Mutations in an antibody Fv against an archaeal DUF2087 protein

A helical tryptophan marks this site on the target, a DUF2087 domain-containing protein from Archaea. It is followed in the chain by a stretch rich in aspartate and glutamate.

Target sequence: MSRLKGLWTILGDIDDPGEREELALVATAIQVHFPDGAVRERSVVEFMAIRFRWPASRTRRRLDALVSLGVLRCTRDLADNWTKVFQVVDRPHVPAAAAVELGA

Starting Fv: VH: QVQLVQSGAEVKKPGSSVKVSCKASGGTFSSSSFSWVRQAPGQGLEYLGWIDAYRGTAKYNEKFKGRVTITADKSTSTAYMELSSLRSEDTAVYYCARRGGRYGGNGLMAYWGQGTMVTVSS VL: DVVMTQSPLSLPVTLGQPASISCRSSQSLELLALFPMLYWFQQRPGQSPRRLIYKTSNRASGVPDRFSGSGSGTDFTLKISRVEAEDVGVYYCMQDRFSNATFGQGTKLEIK

Co-folded model of the target and the binder:
Amino acid sequence: MSRLKGLWTILGDIDDPGEREELALVATAIQVHFPDGAVRERSVVEFMAIRFRWPASRTRRRLDALVSLGVLRCTRDLADNWTKVFQVVDRPHVPAAAAVELGA
Amino acid sequence: QVQLVQSGAEVKKPGSSVKVSCKASGGTFSSSSFSWVRQAPGQGLEYLGWIDAYRGTAKYNEKFKGRVTITADKSTSTAYMELSSLRSEDTAVYYCARRGGRYGGNGLMAYWGQGTMVTVSS
Amino acid sequence: DVVMTQSPLSLPVTLGQPASISCRSSQSLELLALFPMLYWFQQRPGQSPRRLIYKTSNRASGVPDRFSGSGSGTDFTLKISRVEAEDVGVYYCMQDRFSNATFGQGTKLEIK
């Protein structure tokens, strides 16, 4: 719950309501259904496809966007064919360069 | 500080078009969103649409069925709203509004222009 | 479209007394139990609108702390703890959860 509130602080600054909702769905799905440790990209893709009928490309784009926003951290698992693995950042923040560009 | 200065009042005939400008100063134009809102005399506020000035992509209130076009010009730090096929019920004050700064104070419509009166009459 | 219904539409208030304005949405403004995208604006006579509250309860920069917002789901409230003469004007709520942002009808606050 506390990670979801911090997440909303970042996602609440997304102006496009549709983009905001999709990002929130992916981040919340990870938080709720994969709460401990990191989750593989294919697990998130499969969940979103079954639950919401999303194409894999949409899920991957939203995962990448969440990494760029600092909501998720992404690594690769060498032992599993370099599969992307995602983890919710406990206290997400906007990178300093993005803060300057937004008129801080 | 952010300041939004809009173009002057216009009187238009039915069936014509109007293009209202909104010049921004005191902030980063290309990293912001601009919204357009109108207010008919004695009436409430009505949303028209918005633009992401960085990407140049706009989204619109479907009520206007493609009569509204919102654009941005980075080189002049100016957002535009064009309303075509004007009717008497389009008579209103048209406002531009800019999102807030960094997160924490962000969100839509933090700064407002002075408004542009558009009168549509025969 | 999401319909935003304000109550009351006219609000006469004695100086120094509290005021409360209600805004109700036709659909929930909460996404996955996250903060609702609900805004409050003030329009003083002859002026452009001014943002008071964003994301239900966050005061905008420069807004006095006598203004507060609260609510969840479909029911939201703007409160003024002690009304001052400069608070005269029309107050609007707005939702931005859905692509087509919509405003309430407005509440006209007057000093009686």

Binder residues are labelled heavy or light and numbered sequentially along each chain, not by an antibody convention. All structures and outcomes here are computed, and none has been confirmed by experiment. Each step is compared with the incumbent, the best design so far.

Step 1. How does heavy p.Ser31Gly change predicted affinity? Result: It probably leaves it unchanged, and the starting design remains the incumbent. The pose shifts, but neither serine nor glycine at this CDR-H1 position makes steady contact with the target.

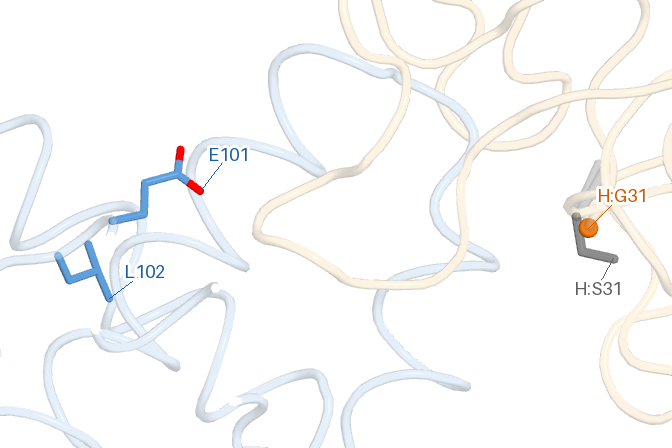
Heavy p.Ser31Gly is shown with the old side chain gray, the new one orange, and target Glu101 and Leu102 blue. Only one of the repeated predictions is pictured each time, with dashes for its possible hydrogen bonds; the text counts only contacts that most of the models share.

Step 2. Would heavy p.Arg102Val leave binding unaffected? Result: No, predicted binding drops, so arginine stays. In CDR-H3 it rests against target Ala99, which a short, branched valine may not reach. The variant cannot be placed reliably, so the cause is uncertain.

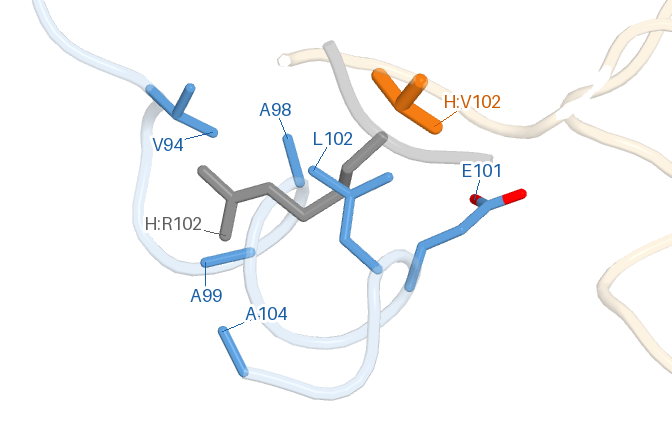
Heavy p.Arg102Val is shown with target Ala98, Ala99 and Glu101.

Step 3. How does heavy p.Arg99Val with heavy p.Gly101Asn stack up against the incumbent? Result: Far behind in predicted binding, and both are dropped. In CDR-H3, heavy Arg99 forms a salt bridge with target Asp15 and a hydrogen bond to the backbone of target Asp13, while heavy Gly101 has no stable partner. Losing the arginine is a plausible cause, but the mutations are not separated and the variant has no dependable pose.

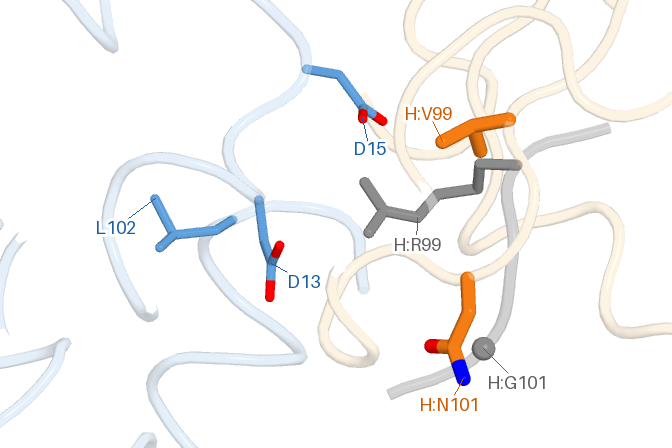
Heavy p.Arg99Val and p.Gly101Asn are shown with target Asp13 and Asp15.

Step 4. Can light p.Arg97Lys out-bind the incumbent? Result: No, it is predicted to fall far short and is discarded. The CDR-L3 arginine forms a salt bridge with target Glu21, and with lysine the pose becomes uncertain. Since the charge is preserved, arginine's reach or its broad guanidinium group probably matters.

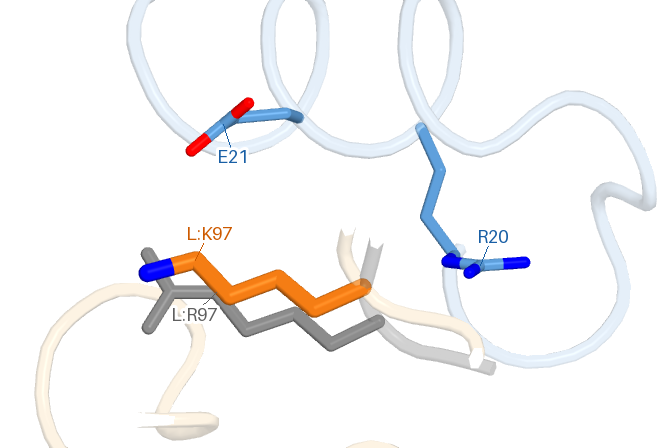
Light p.Arg97Lys is shown with target Arg20 and Glu21.

Step 5. Suppose light p.Asp96Tyr were present: would this be a poorer binder? Result: No, it is predicted to be about as good, and the incumbent stands. This CDR-L3 position loses its salt bridge with target Arg20 but keeps its backbone hydrogen bond to that residue. Tyrosine lies against target Pro17 and bonds to the backbone of target Asp15. Meanwhile, target Asp13 gains bonds with heavy Arg99 and Tyr103 and loses its bond with heavy Asn106. The exchanges appear to cancel.

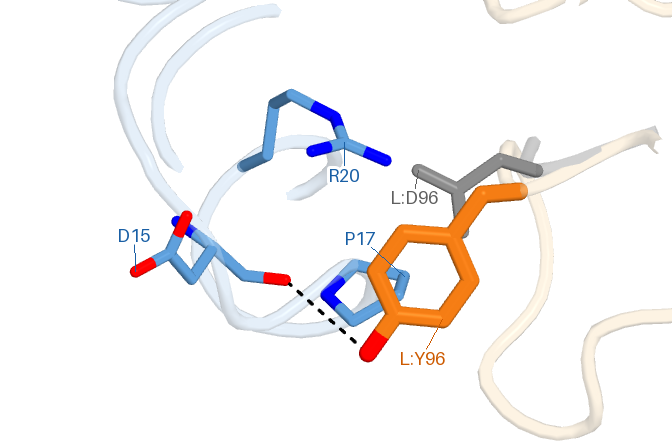
Light p.Asp96Tyr is shown with target Asp15, Pro17 and Arg20.

Step 6. How do heavy p.Ser33Arg and p.Trp50Tyr together change predicted affinity? Result: They probably lower it, and neither is kept. The CDR-H1 serine hydrogen-bonds to target Asp15, and the CDR-H2 tryptophan covers target Asp15 and Asp16. Arginine may crowd this loop, or the smaller ring may cover it less well. With paired mutations and no trustworthy pose, neither can be singled out.

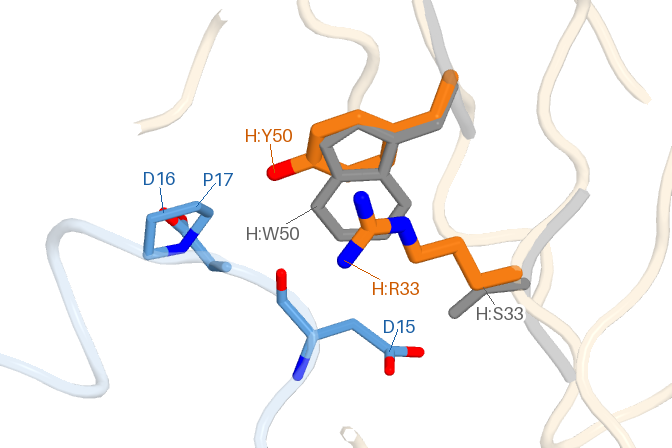
Heavy p.Ser33Arg and p.Trp50Tyr are laid onto the earlier pose beside target Asp15, Asp16 and Pro17.

Step 7. Is it true that light p.Leu34His would leave binding unaffected? Result: Yes, predicted binding is essentially the same, and leucine stays. The CDR-L1 leucine touches target Leu4 and Trp8. In a shifted pose, histidine holds only the tryptophan, while heavy Arg99 gains a salt bridge with target Asp13 that may compensate.

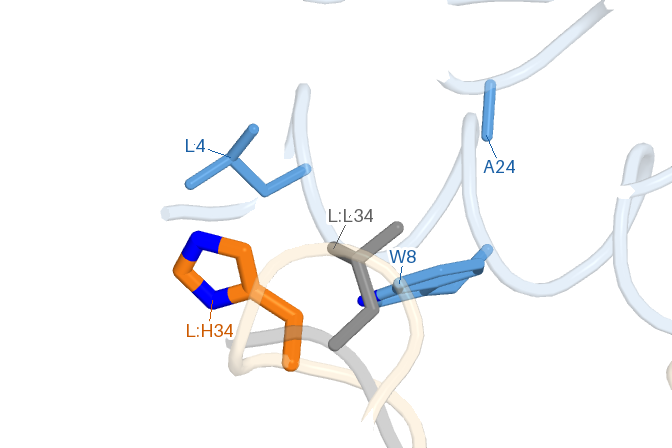
Light p.Leu34His is shown with target Leu4, Trp8 and Ala24.

Step 8. How does heavy p.Tyr103Arg with heavy p.Leu108Ala compare with the incumbent? Result: Roughly level in predicted binding, so neither is adopted. In CDR-H3, heavy position 103 has no lasting contact before or after, and alanine gives up the leucine's packing against target Asp15. The pose moves and heavy Ser33 settles against that aspartate, perhaps offsetting the loss.

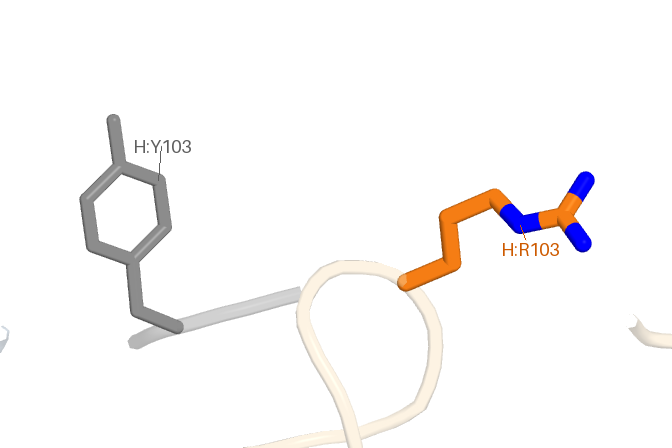
Heavy p.Tyr103Arg is shown with the old binder laid onto the new pose and no target residue close enough to draw.

Step 9. Can a variant with heavy p.Ser31Tyr and p.Tyr103Arg out-bind the incumbent? Result: No, the prediction is a tie, and the incumbent stays. The new tyrosine finds no steady partner, and the arginine only grazes target Asp13. As the pose shifts, heavy Asn106 loses its hydrogen bond to target Asp13 and heavy Leu108 leaves target Asp15, apparently at little net cost.

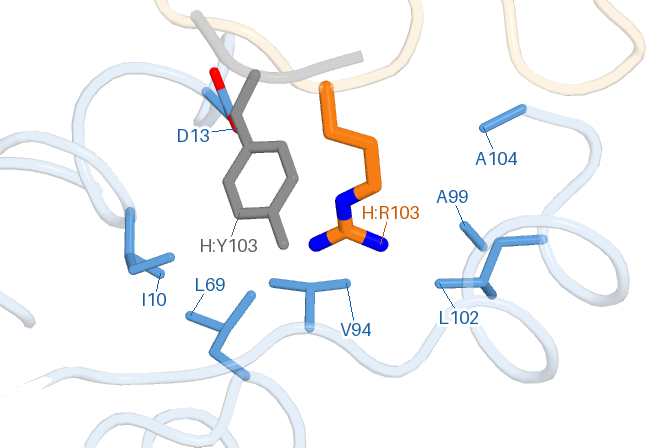
Heavy p.Tyr103Arg is shown with target residues including Ile10 and Asp13.

Step 10. Suppose light p.Ala101Arg were present: would binding suffer? Result: No, it is predicted to be far better, and this variant becomes the incumbent. Alanine at this CDR-L3 position makes no steady contact. Arginine reaches the target's acidic loop, hydrogen-bonding to the backbone of target Asp15 and lying against target Pro17. Its length and hydrogen-bond donors seem to put an idle position to work.

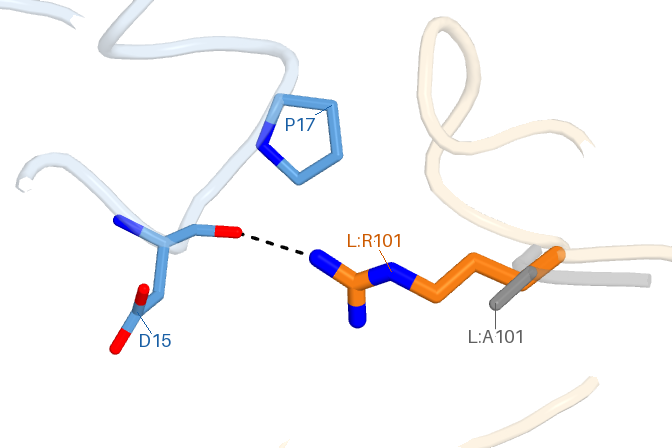
Light p.Ala101Arg is shown with target Asp15 and Pro17.

Step 11. What does heavy p.Arg55His do to predicted affinity? Result: It probably changes little, and the mutation is not kept. Histidine loses the CDR-H2 arginine's salt bridge with target Glu19. That pairing may be worth little, as often happens when water competes for the charges.

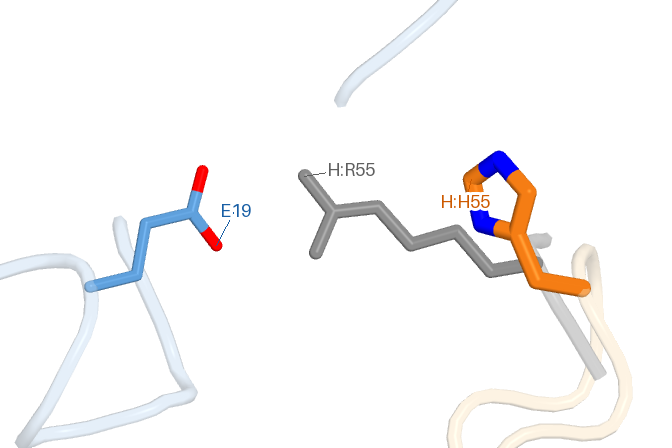
Heavy p.Arg55His is shown with target Glu19.

Step 12. Would heavy p.Tyr54Ser leave binding unaffected? Result: Yes, essentially so in the prediction, and the incumbent holds. The CDR-H2 tyrosine hydrogen-bonds to target Glu101, a contact serine loses. Compensation may come from heavy Arg99 bonding to the backbone of target Asp13 and light Ala33 meeting target Ala97.

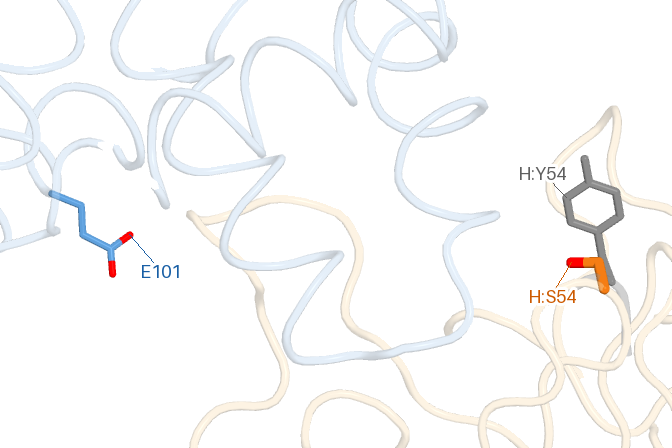
Heavy p.Tyr54Ser is shown with target Glu101.

Step 13. How does heavy p.Asn106Gly with light p.Leu31Phe stack up against the incumbent? Result: Ahead in predicted binding, and both are carried forward. Heavy position 106 only brushes target Asp13 either way. In CDR-L1, leucine contacts target Trp8, Arg20, Glu21 and Ala24, whereas phenylalanine lies along target Glu21, Ala24 and Leu25. Heavy Arg99 also gains a bond to the backbone of target Asp13, and light Ala33 meets target Pro95. The broad ring may suit this helix face, though neither mutation is tested alone.

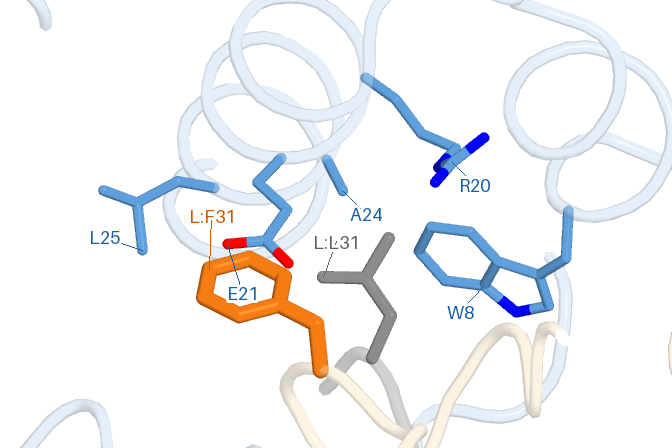
Light p.Leu31Phe is shown with target Trp8, Arg20, Glu21, Ala24 and Leu25.

Step 14. Can light p.Phe35Pro out-bind the incumbent? Result: Yes, it is predicted to, and it becomes the new incumbent. Phenylalanine contacts target Trp8, Leu11, Gly12, Arg20 and Ala24, while proline merely skims the tryptophan. The gains lie elsewhere: light Leu32 now meets target Trp8, and heavy Arg102 forms a salt bridge with target Asp13 and bonds to its backbone. Proline restricts backbone geometry, so it may shape CDR-L1 in a way that seats other residues better.

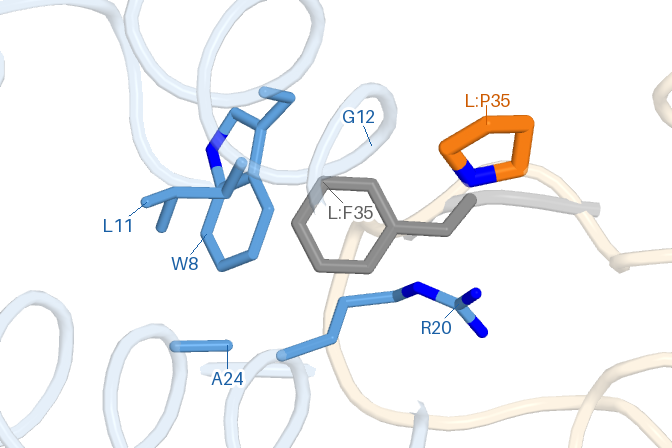
Light p.Phe35Pro is shown with target Trp8, Leu11, Gly12, Arg20 and Ala24.

Step 15. Suppose light p.Arg97Tyr were present: would this be a poorer binder? Result: Yes, a far poorer one by prediction, so arginine stays. Tyrosine loses the salt bridge with target Glu21 and makes only glancing contact with target Pro17, Arg20 and Glu21. At target Asp13, a hydrogen bond from heavy Arg102 gives way to one from heavy Gly107. Together with the lysine result, this suggests that the position needs both arginine's charge and its shape.

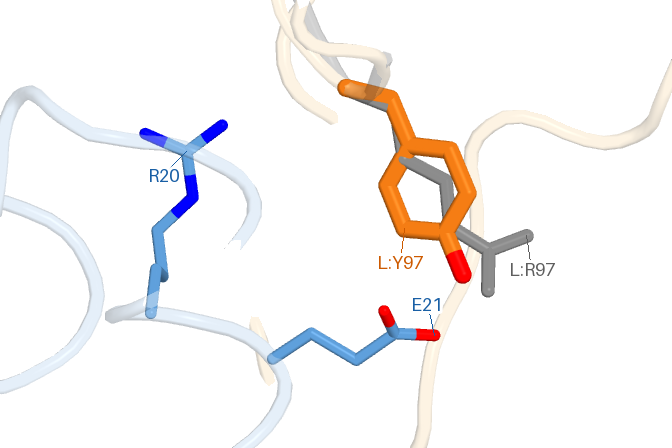
Light p.Arg97Tyr is shown with target Arg20 and Glu21.

Step 16. How does light p.Leu34Gln change predicted affinity? Result: It probably lowers it, and leucine is retained. Leucine now nestles among target Trp8, Leu11, Arg20 and Ala24, while glutamine keeps only the tryptophan. Light Ala33 also leaves target Trp8, and heavy Arg102 loses its salt bridge with target Asp13. A polar amide seems ill suited to this largely nonpolar patch. Histidine's tie in step 7 may reflect its ring, or leucine's smaller role in that earlier loop.

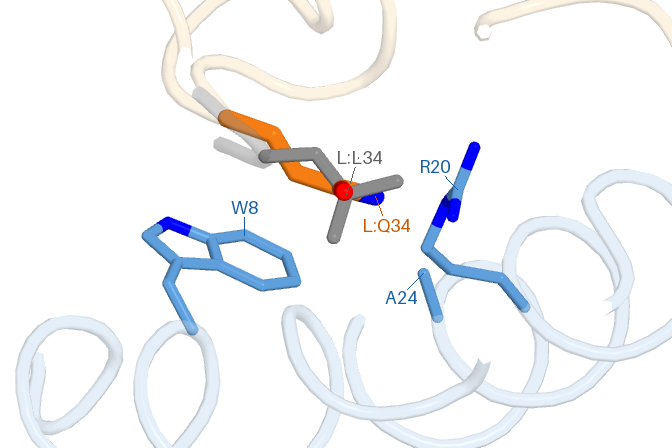
Light p.Leu34Gln is shown with target Trp8, Arg20 and Ala24, the old binder laid onto the new pose.

The best design overall is the incumbent from step 14, carrying heavy p.Asn106Gly with light p.Leu31Phe, p.Phe35Pro and p.Ala101Arg. Its interface is modelled with confidence, and its predicted binding is far better than that of the starting design.

Final Fv: VH: QVQLVQSGAEVKKPGSSVKVSCKASGGTFSSSSFSWVRQAPGQGLEYLGWIDAYRGTAKYNEKFKGRVTITADKSTSTAYMELSSLRSEDTAVYYCARRGGRYGGGGLMAYWGQGTMVTVSS VL: DVVMTQSPLSLPVTLGQPASISCRSSQSLEFLALPPMLYWFQQRPGQSPRRLIYKTSNRASGVPDRFSGSGSGTDFTLKISRVEAEDVGVYYCMQDRFSNRTFGQGTKLEIK

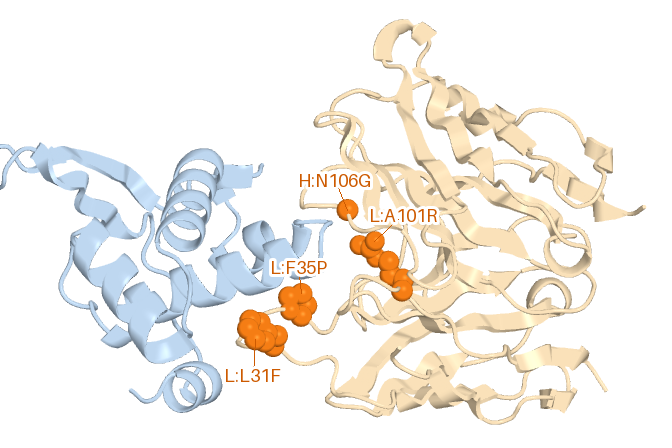
The whole final complex shows the target in pale blue, the binder in pale orange, and side chains that differ from the start as orange spheres.

Against the target's acidic stretch, the predictions favor well-placed arginines. The clearest cases are light Arg97 at target Glu21 and light Arg101 at the backbone of target Asp15. Heavy Arg102 and, less certainly, heavy Arg99 also appear important, both engaging target Asp13. Small, polar heavy Ser33 and aromatic heavy Trp50 are best kept together at target Asp15 and Asp16. Not every salt bridge counts equally, since heavy Arg55 and light Asp96 each tolerate the replacement tried.

Around target Trp8, Ala24 and Leu25, the predictions favor a nonpolar CDR-L1, with light Phe31 (tested only alongside heavy Gly106), Leu32 and Leu34 making contact and light Pro35 perhaps setting their shape. They argue against lysine or tyrosine at light 97, valine at heavy 102, glutamine at light 34, and the paired replacements tried at heavy 99 and 101 and at heavy 33 and 50.